Designing an antibody against a DUF7684 protein

This site on a DUF7684 domain-containing protein from Pseudomonadota mixes acidic side chains with aromatic and aliphatic ones. A binder has to cover the greasy surfaces while giving polar partners to any charges it takes out of water.

Target: MNYIQVKEQEALPSIEHLYPFKCLVIISENVSQVRQDEISMWLVKSGCVVMCAWGISCSSWDDSVDYACIEMFNYNQPPPERFVLTTWHENESLDEAMFFLKHLISHPEHNLENIILLHISSKNQSKEIIAKFENA

Starting antibody Fv: VH: EVQLVQSGAEVKKPGESLKISCKGSGYSFTKYYIGWVRQMPGEGLEWLGIIYPGDSDTKYSPSFQGQVTISVDKSINTAYLHWSSLKASDTAMYFCARLGAGKVEDYYIKRALDPWGQGTLVTVSS VL: EIQMTQSPSTLSASVGDRVTITCRASQSGISSLAWYQQKPGKAPKLLIYKIFYLESGVPSRFSASGSGTEFTLTISGLQPDDFATYYCQQEKNNSIAFGQGTKVEIK

Folding the sequences together gives this model.
């Protein structure tokens, strides 16, 4: 599993080699709508096939990733193996969202072994977040 | 099968209260939003509001805020639409429908209304 | 909230015709748009969800597309069962908006 911290104004790393992967987006801070859309498109283009959102405005991140997929495929139905399954986890603890991503959700076209914990934050909390995920 | 079954037709006078029901079966009732939709005679569809039965989180259309109350009794898998004082202009067909959004178990989350209840005709006249 | 403007209000067509119905959204960034068919005295029936996915059991003569704020439902080779009223519906942040409806009538 991979922890990636992302801030408002930094280059997004190359993660295409992790295709196909599932991602938990942990939103600890707001970013601009432009940045949110950029991150969402980056996830879809990089091979994300499951995205679970938790934290601040998590339903809007679900919308952003759905829209990114629609735009990437130019309003055509994606191939089944590229369909991005999205969920958001309002009124849940981070532990509950992690359990859902780790154990409950699956993609009909993939056996997903590659996991990204994407932390939208100006602070690095990798030790805490990785430890929570390992215990989930 | 997944079904929404609504209470029967109502004939009421202005100023009376009314509570109509929508009972869900064949799925995890608390895991899906339930929406209420109005259709006045010869008119289109109008969204009234939506409720998440798991925690009763409710959102109303701005046009209907304060005019109706949406509630659930999750022990009997039933959603309700309630008027404290009916007007003649409330004469309409009322539908409940399940929204496939949020914490949905289906991997292809539809974000659409399916299924719909059969409708409850409400007639308000002197 | 997002408003949906649907056109035309009424459309006269013959069996075998190709029919196109349009919805326009007041805002961009739409990821969730559905189409419904409704016959008199009946509840609406889901045809299309998430802009272009065909609901199970819906005939392949139904299709849909979108671009920006404009979304279309197309019926290729209209059948007698297709004379009905059609609605688009958008959902965003648990708010729902319907188009005004398009009645498809026999010519």
């Amino acid at each position: 599993m991979n922890y990636i911290q992302v801030k408002e104004q930094e280059a997004l790393p190359s993660i295409e080699h992790l295709y196909p992967f599932k991602c938990l987006v942990i939103i600890s801070e707001n970013v601009s709508q432009v940045r949110q859309d950029e991150i969402s498109m980056w996830l879809v283009k990089s091979g994300c096939v499951v995205m679970c959102a938790w934290g601040i405005s998590c339903s809007s991140w679900d919308d952003s990733v759905d829209y990114a997929c629609i735009e990437m495929f130019n309003y055509n139905q994606p191939p089944p193996e590229r369909f991005v399954l999205t969920t958001w986890h309002e009124n849940e603890s981070l532990d509950e969202a992690m359990f859902f991503l780790k154990h409950l959700i699956s993609h009909p076209e993939h056996n997903l072994e590659n996991i990204i914990l994407l932390h939208i934050s100006s602070k690095n909390q990798s030790k805490e977040i990785i430890a929570k995920f390992e215990n989930a | 099968e997944v079904q929404l079954v609504q209470s029967g037709a109502e004939v009421k006078k202005p100023g009376e209260s009314l509570k109509i029901s929508c009972k869900g079966s064949g799925y995890s009732f608390t895991k899906y939003y339930i929406g209420w939709v109005r259709q006045m005679p010869g008119e289109g569809l109008e969204w009234l509001g939506i409720i998440y039965p798991g925690d009763s989180d409710t959102k109303y259309s701005p046009s209907f805020q304060g005019q109706v109350t949406i509630s659930v009794d999750k022990s009997i898998n039933t959603a309700y639409l309630h008027w404290s004082s009916l007007k003649a202009s409330d004469t309409a067909m009322y539908f409940c429908a399940r929204l496939g959004a949020g914490k949905v178990e289906d991997y292809y989350i539809k974000r659409a209304l399916d299924p719909w209840g059969q409708g409850t005709l409400v007639t308000v006249s002197s | 909230e997002i408003q949906m403007t649907q056109s035309p209000s009424t459309l006269s067509a013959s069996v075998g015709d190709r029919v196109t119905i349009t919805c326009r959204a007041s805002q961009s960034g739409i990821s969730s748009l559905a189409w419904y068919q409704q016959k008199p005295g009946k509840a609406p029936k889901l045809l299309i969800y998430k802009i272009f996915y065909l609901e199970s059991g819906v005939p392949s003569r139904f299709s849909a597309s979108g671009s920006g704020t404009e979304f279309t439902l197309t019926i290729s080779g209209l059948q007698p069962d297709d004379f009905a009223t059609y609605y688009c519906q958008q959902e965003k942040n648990n708010s729902i908006a319907f188009g005004q409806g398009t009645k498809v009538e026999i010519k």

H: and L: mark the antibody's heavy and light chains, and target residues have no prefix. Numbering runs sequentially along each chain. Every structure here is computed, and every binding outcome is inferred from those structures, not measured.

1. What happens when two tyrosines become leucines, H:Y107L in CDR-H3 and L:Y53L in CDR-L2? Prediction: The pair impairs binding. H:Y107 originally rests against L85 and P108, and L:Y53 against Q77 and F83. Leucine may cover these surfaces less well, but the variant cannot be placed reliably, so its contacts are unknown. The starting design remains the running best.

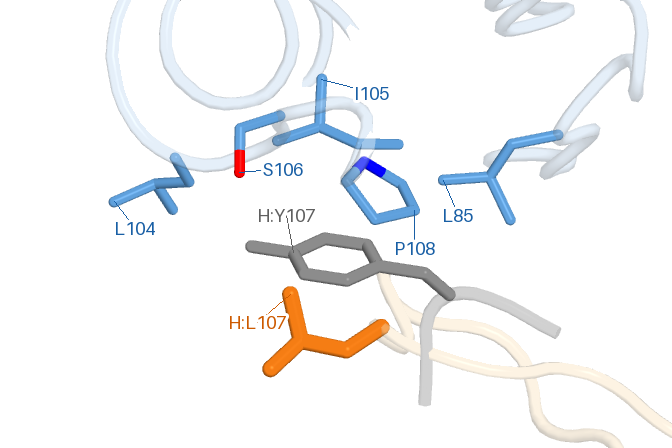
H:Y107L overlaid on the earlier pose near L85 and P108, with the old side chain gray, the new one orange and target residues blue. In every panel, a dashed line is a polar contact in that particular model; the text follows the consensus of the predictions, so the two can differ.

2. What about H:Y108V in CDR-H3 with L:I30H in CDR-L1? Prediction: These substitutions are expected to be harmful and are dropped. Beforehand, H:Y108 only grazes F83 and L85, as L:I30 does Y67 and I70. The variant's placement is uncertain, and such faint contacts do not explain the loss.

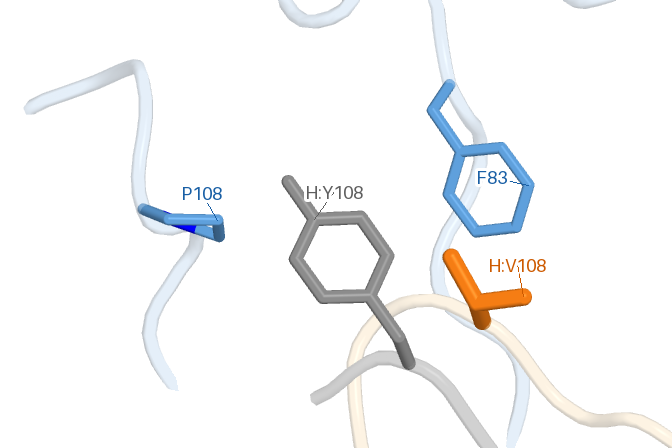
H:Y108V with target residues F83 and P108.

3. How do H:K103H in CDR-H3 and L:G29K in CDR-L1 fare? Prediction: Modelled binding improves greatly, making this the running best. Where lysine skims W88 and E90, H:H103 lies against H89, E92 and F100, hydrogen-bonds to E92 and pairs its backbone with that of W88. L:K29 replaces glycine's faint touch on Y67 with packing and adds a salt bridge to D37. H:G102 also gains a backbone bond to W88, and H:R111 bonds to S59. Both new side chains seem to suit their surroundings, so the credit cannot be divided.

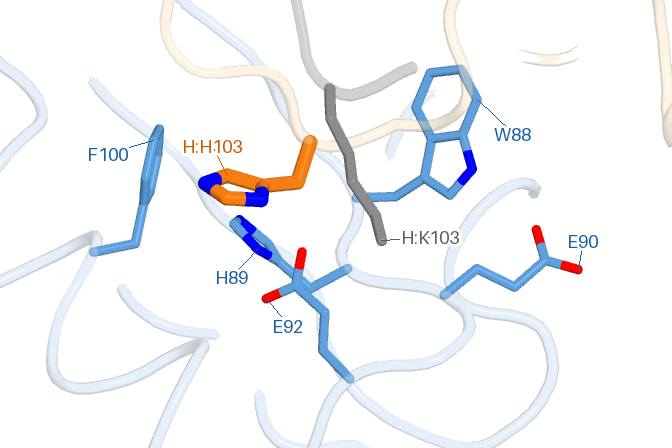
H:K103H among W88, H89, E90, E92 and F100.

4. What follows from H:G100F in CDR-H3 and L:F52L in CDR-L2? Prediction: The pair is harmless but offers no gain, and is not kept. Position H:100 hardly reaches W88, even with a ring. L:L52 preserves phenylalanine's contacts with Y75 and Q77 and adds N76, suggesting that a ring is dispensable here. Elsewhere, H:R111 loses its bonds to S59.

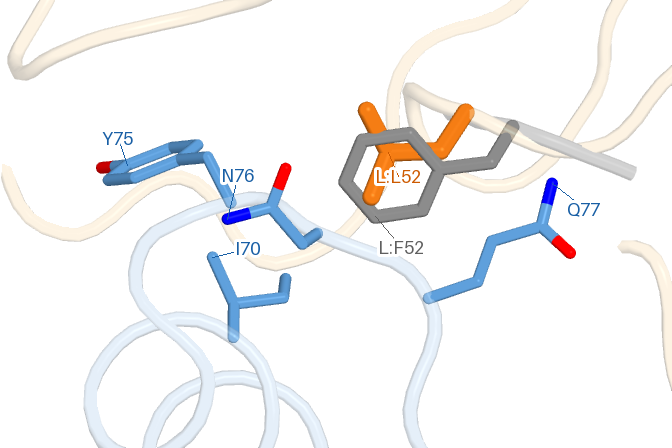
L:F52L beside I70, Y75, N76 and Q77.

5. What if CDR-H3 takes H:A101S along with the reversion H:H103K? Prediction: Computed binding is impaired, so the running best stands. H:S101 sits closer to W88 than alanine does, but H:K103 gives up histidine's packing and hydrogen bonds for glancing contacts. H:Y52 also leaves N91, and H:R111 leaves S59. Histidine probably fits better despite lysine's attraction to nearby acids, although the serine could share the blame.

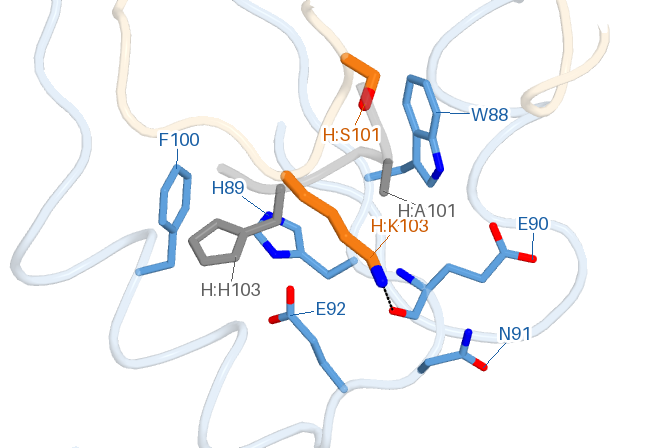
H:H103K and H:A101S near W88, H89, E92 and F100.

6. What do H:Y108L in CDR-H3 and L:I51V in CDR-L2 do? Prediction: They improve binding, and both join the running best. H:L108 brushes F83 and L85, where tyrosine by now has no lasting contact. L:V51 settles against I70, which isoleucine only skims. L:F52 gains I70 and N76, and L:S31 trades packing on D63 for a bond to its backbone. The smaller hydrophobic side chains may let the loops seat more closely.

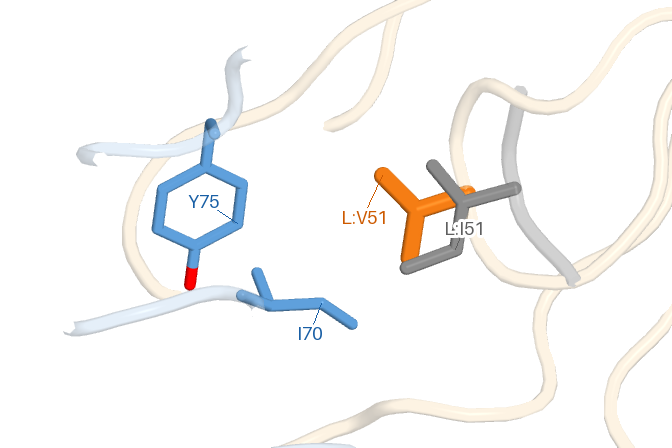
L:I51V next to I70 and Y75.

7. Does L:S95T in CDR-L3 make a difference? Prediction: Binding is essentially unchanged, and serine stays. Neither residue holds a contact with the target, so the extra methyl group presumably has nothing to engage.

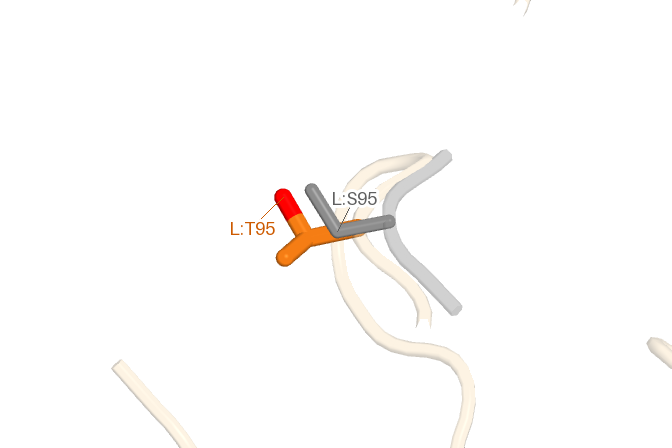
L:S95T, with no target residue close enough to draw.

8. What comes of removing a charge with H:D55N in CDR-H2? Prediction: The substitution is neutral and is not adopted. Asparagine hydrogen-bonds to N91, which aspartate only grazes in the running best. The new bond may merely replace one made with water.

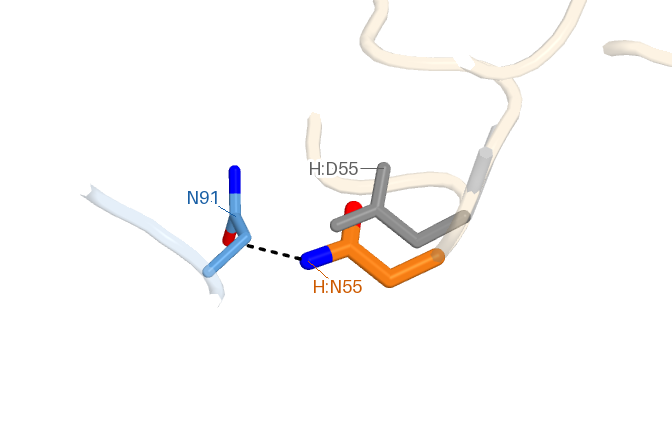
H:D55N beside N91.

9. And adding a charge with H:L99R in CDR-H3? Prediction: This is helpful, and it enters the running best. Leucine has no stable target contact, and arginine only brushes W88 and E90. However, H:K110 gains a salt bridge to D62 and hydrogen bonds to T86, while H:H103 and H:I109 lose packing on T87 and W88, respectively. The benefit may be indirect, through a repositioned loop or extra positive charge near an acidic surface.

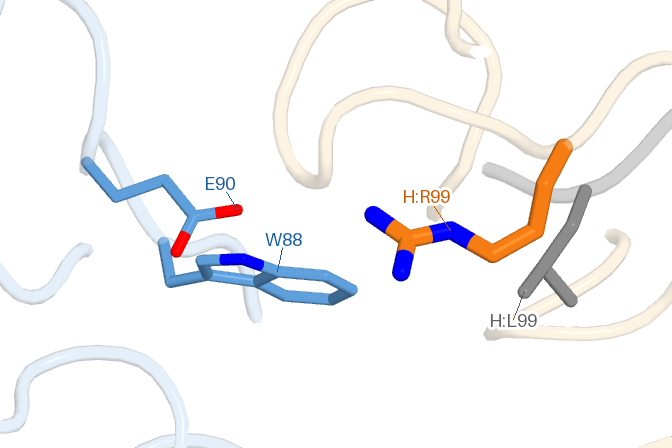
H:L99R with W88 and E90.

10. How does the design respond to L:S31Y in CDR-L1 and L:Y53F in CDR-L2? Prediction: Binding is severely impaired, and neither is retained. L:Y31 still contacts D63, D66 and Y67 but lacks serine's bond to the D63 backbone. L:F53 keeps the packing on Q77 and F83. Hydrogen bonds vanish between L:F52 and Q77, and from framework residues L:S65 and L:G68 to Y75. The bulk at L:31 may displace the light chain, though neither substitution is tested alone.

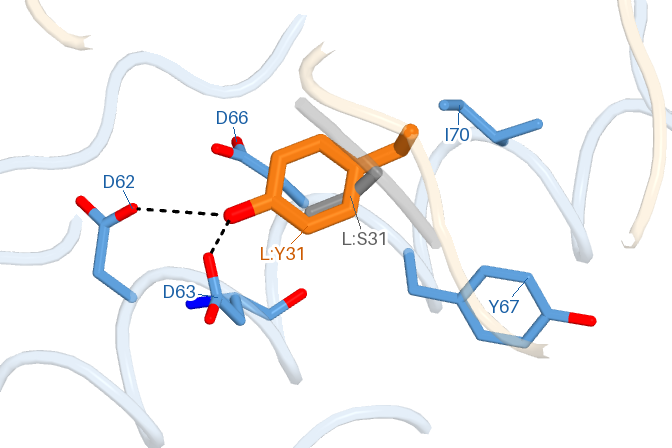
L:S31Y among D62, D63, D66, Y67 and I70.

11. What is the effect of H:S28T in CDR-H1 with L:E55L in CDR-L2? Prediction: Together they are harmless, without displacing the running best. Neither position engages the target before or after. The L:F52 bond to Q77 and the L:S65 bond to Y75 disappear here too, so their loss alone is unlikely to explain trial 10.

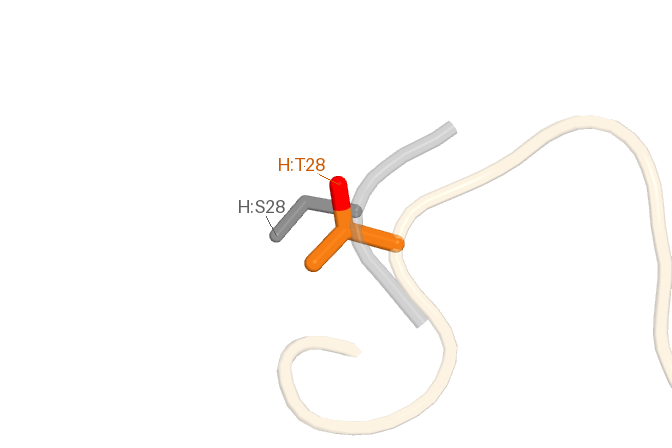
H:S28T, with no target residue in drawing range.

12. What if CDR-L1 takes the more polar L:I30N? Prediction: The change is harmful, so isoleucine stays. Both residues lightly touch Y67 and I70. Around them, H:R111 loses its salt bridge to D63, L:S31 its bond to the D63 backbone, and L:F52 its packing on I70. New contacts from L:K92 to D63 and L:S67 to Y75 apparently fail to compensate. Isoleucine may help hold the loop's shape.

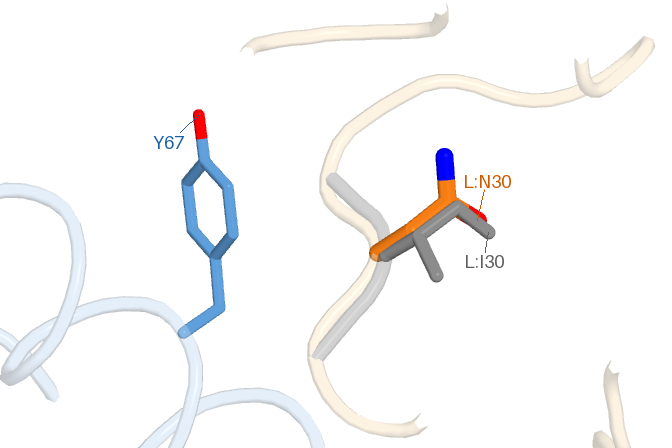
L:I30N near Y67.

13. Where do H:P53T in CDR-H2 and H:D114N in CDR-H3 lead? Prediction: Binding stays about level, and the running best is unchanged. Neither old nor new residues make lasting target contacts, which may be why losing a rigid ring and a charge matters little.

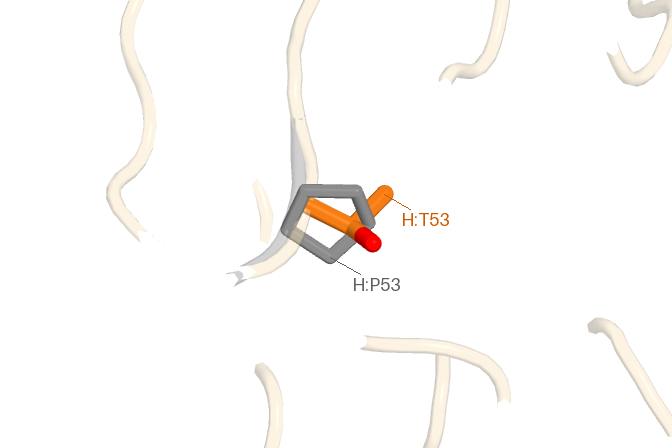
H:P53T, with no target residue near enough to show.

14. How does H:S28T fare when paired with H:V104T in CDR-H3? Prediction: No real change in binding is expected, and the pair is set aside. Neither position has a steady target partner in either form. H:H103 regains packing on T87, with no evident benefit.

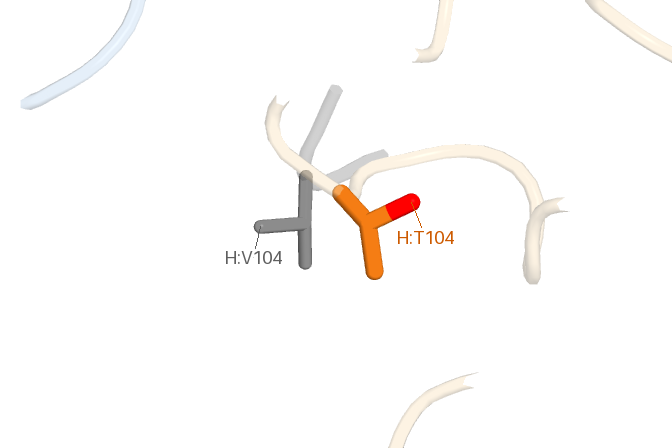
H:V104T, with no target residue close enough to appear.

15. What happens with H:Y52F in CDR-H2 and H:R111P in CDR-H3? Prediction: The combination is very harmful and is discarded. H:F52 rests on N91 as tyrosine does, but proline forfeits arginine's salt bridges to D62 and D63, its bonds to S59 and its packing on W88. H:G102 loses its W88 bond, H:H103 its E92 packing and H:K110 its D62 bridge. Proline is the likelier cause, since it removes a charge and constrains the backbone, but this trial does not isolate it.

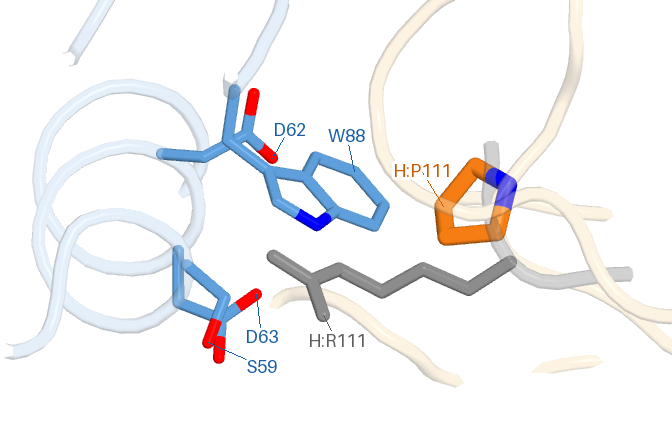
H:R111P with S59, D62, D63 and W88.

The overall best design comes from trial 9 and is predicted to bind far better than the start. It carries H:L99R, H:K103H, H:Y108L, L:G29K and L:I51V.

Final sequence: VH: EVQLVQSGAEVKKPGESLKISCKGSGYSFTKYYIGWVRQMPGEGLEWLGIIYPGDSDTKYSPSFQGQVTISVDKSINTAYLHWSSLKASDTAMYFCARRGAGHVEDYLIKRALDPWGQGTLVTVSS VL: EIQMTQSPSTLSASVGDRVTITCRASQSKISSLAWYQQKPGKAPKLLIYKVFYLESGVPSRFSASGSGTEFTLTISGLQPDDFATYYCQQEKNNSIAFGQGTKVEIK

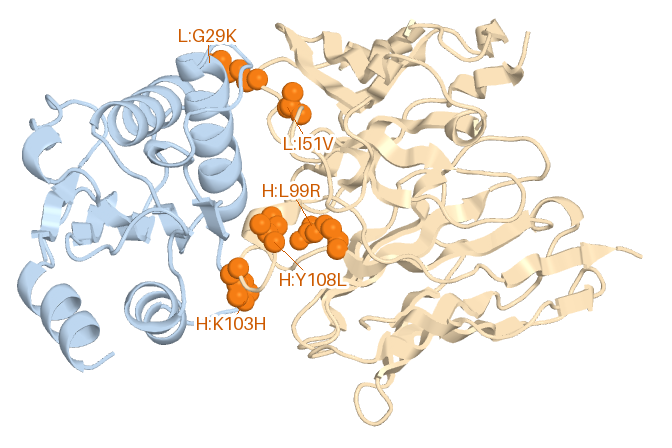
The final complex, with the target pale blue, the binder pale orange and side chains that differ from the start as orange spheres.

For this target, the predictions favor positive side chains facing the aspartates: H:R111 at D62 and D63, H:K110 at D62 and D66, L:K50 at D66 and L:K29 at D37. Arginine at H:99 seems to assist indirectly. Around W88, fit appears to count for more than charge, with H:G102 bonding to the backbone and histidine at H:103 reaching H89 and E92.

They also favor hydrophobic cover, with H:Y107 on L85, a compact L:V51 on I70, L:F52 along Y75 to Q77 and L:Y53 on F83. A small hydrogen-bonding residue at L:31 and a hydrophobic one at L:30 complete the picture. The changes to avoid are asparagine at L:30 and, on the less certain evidence of paired substitutions, proline at H:111, lysine at H:103, bulk at L:31 and replacing both H:Y107 and L:Y53 with leucine.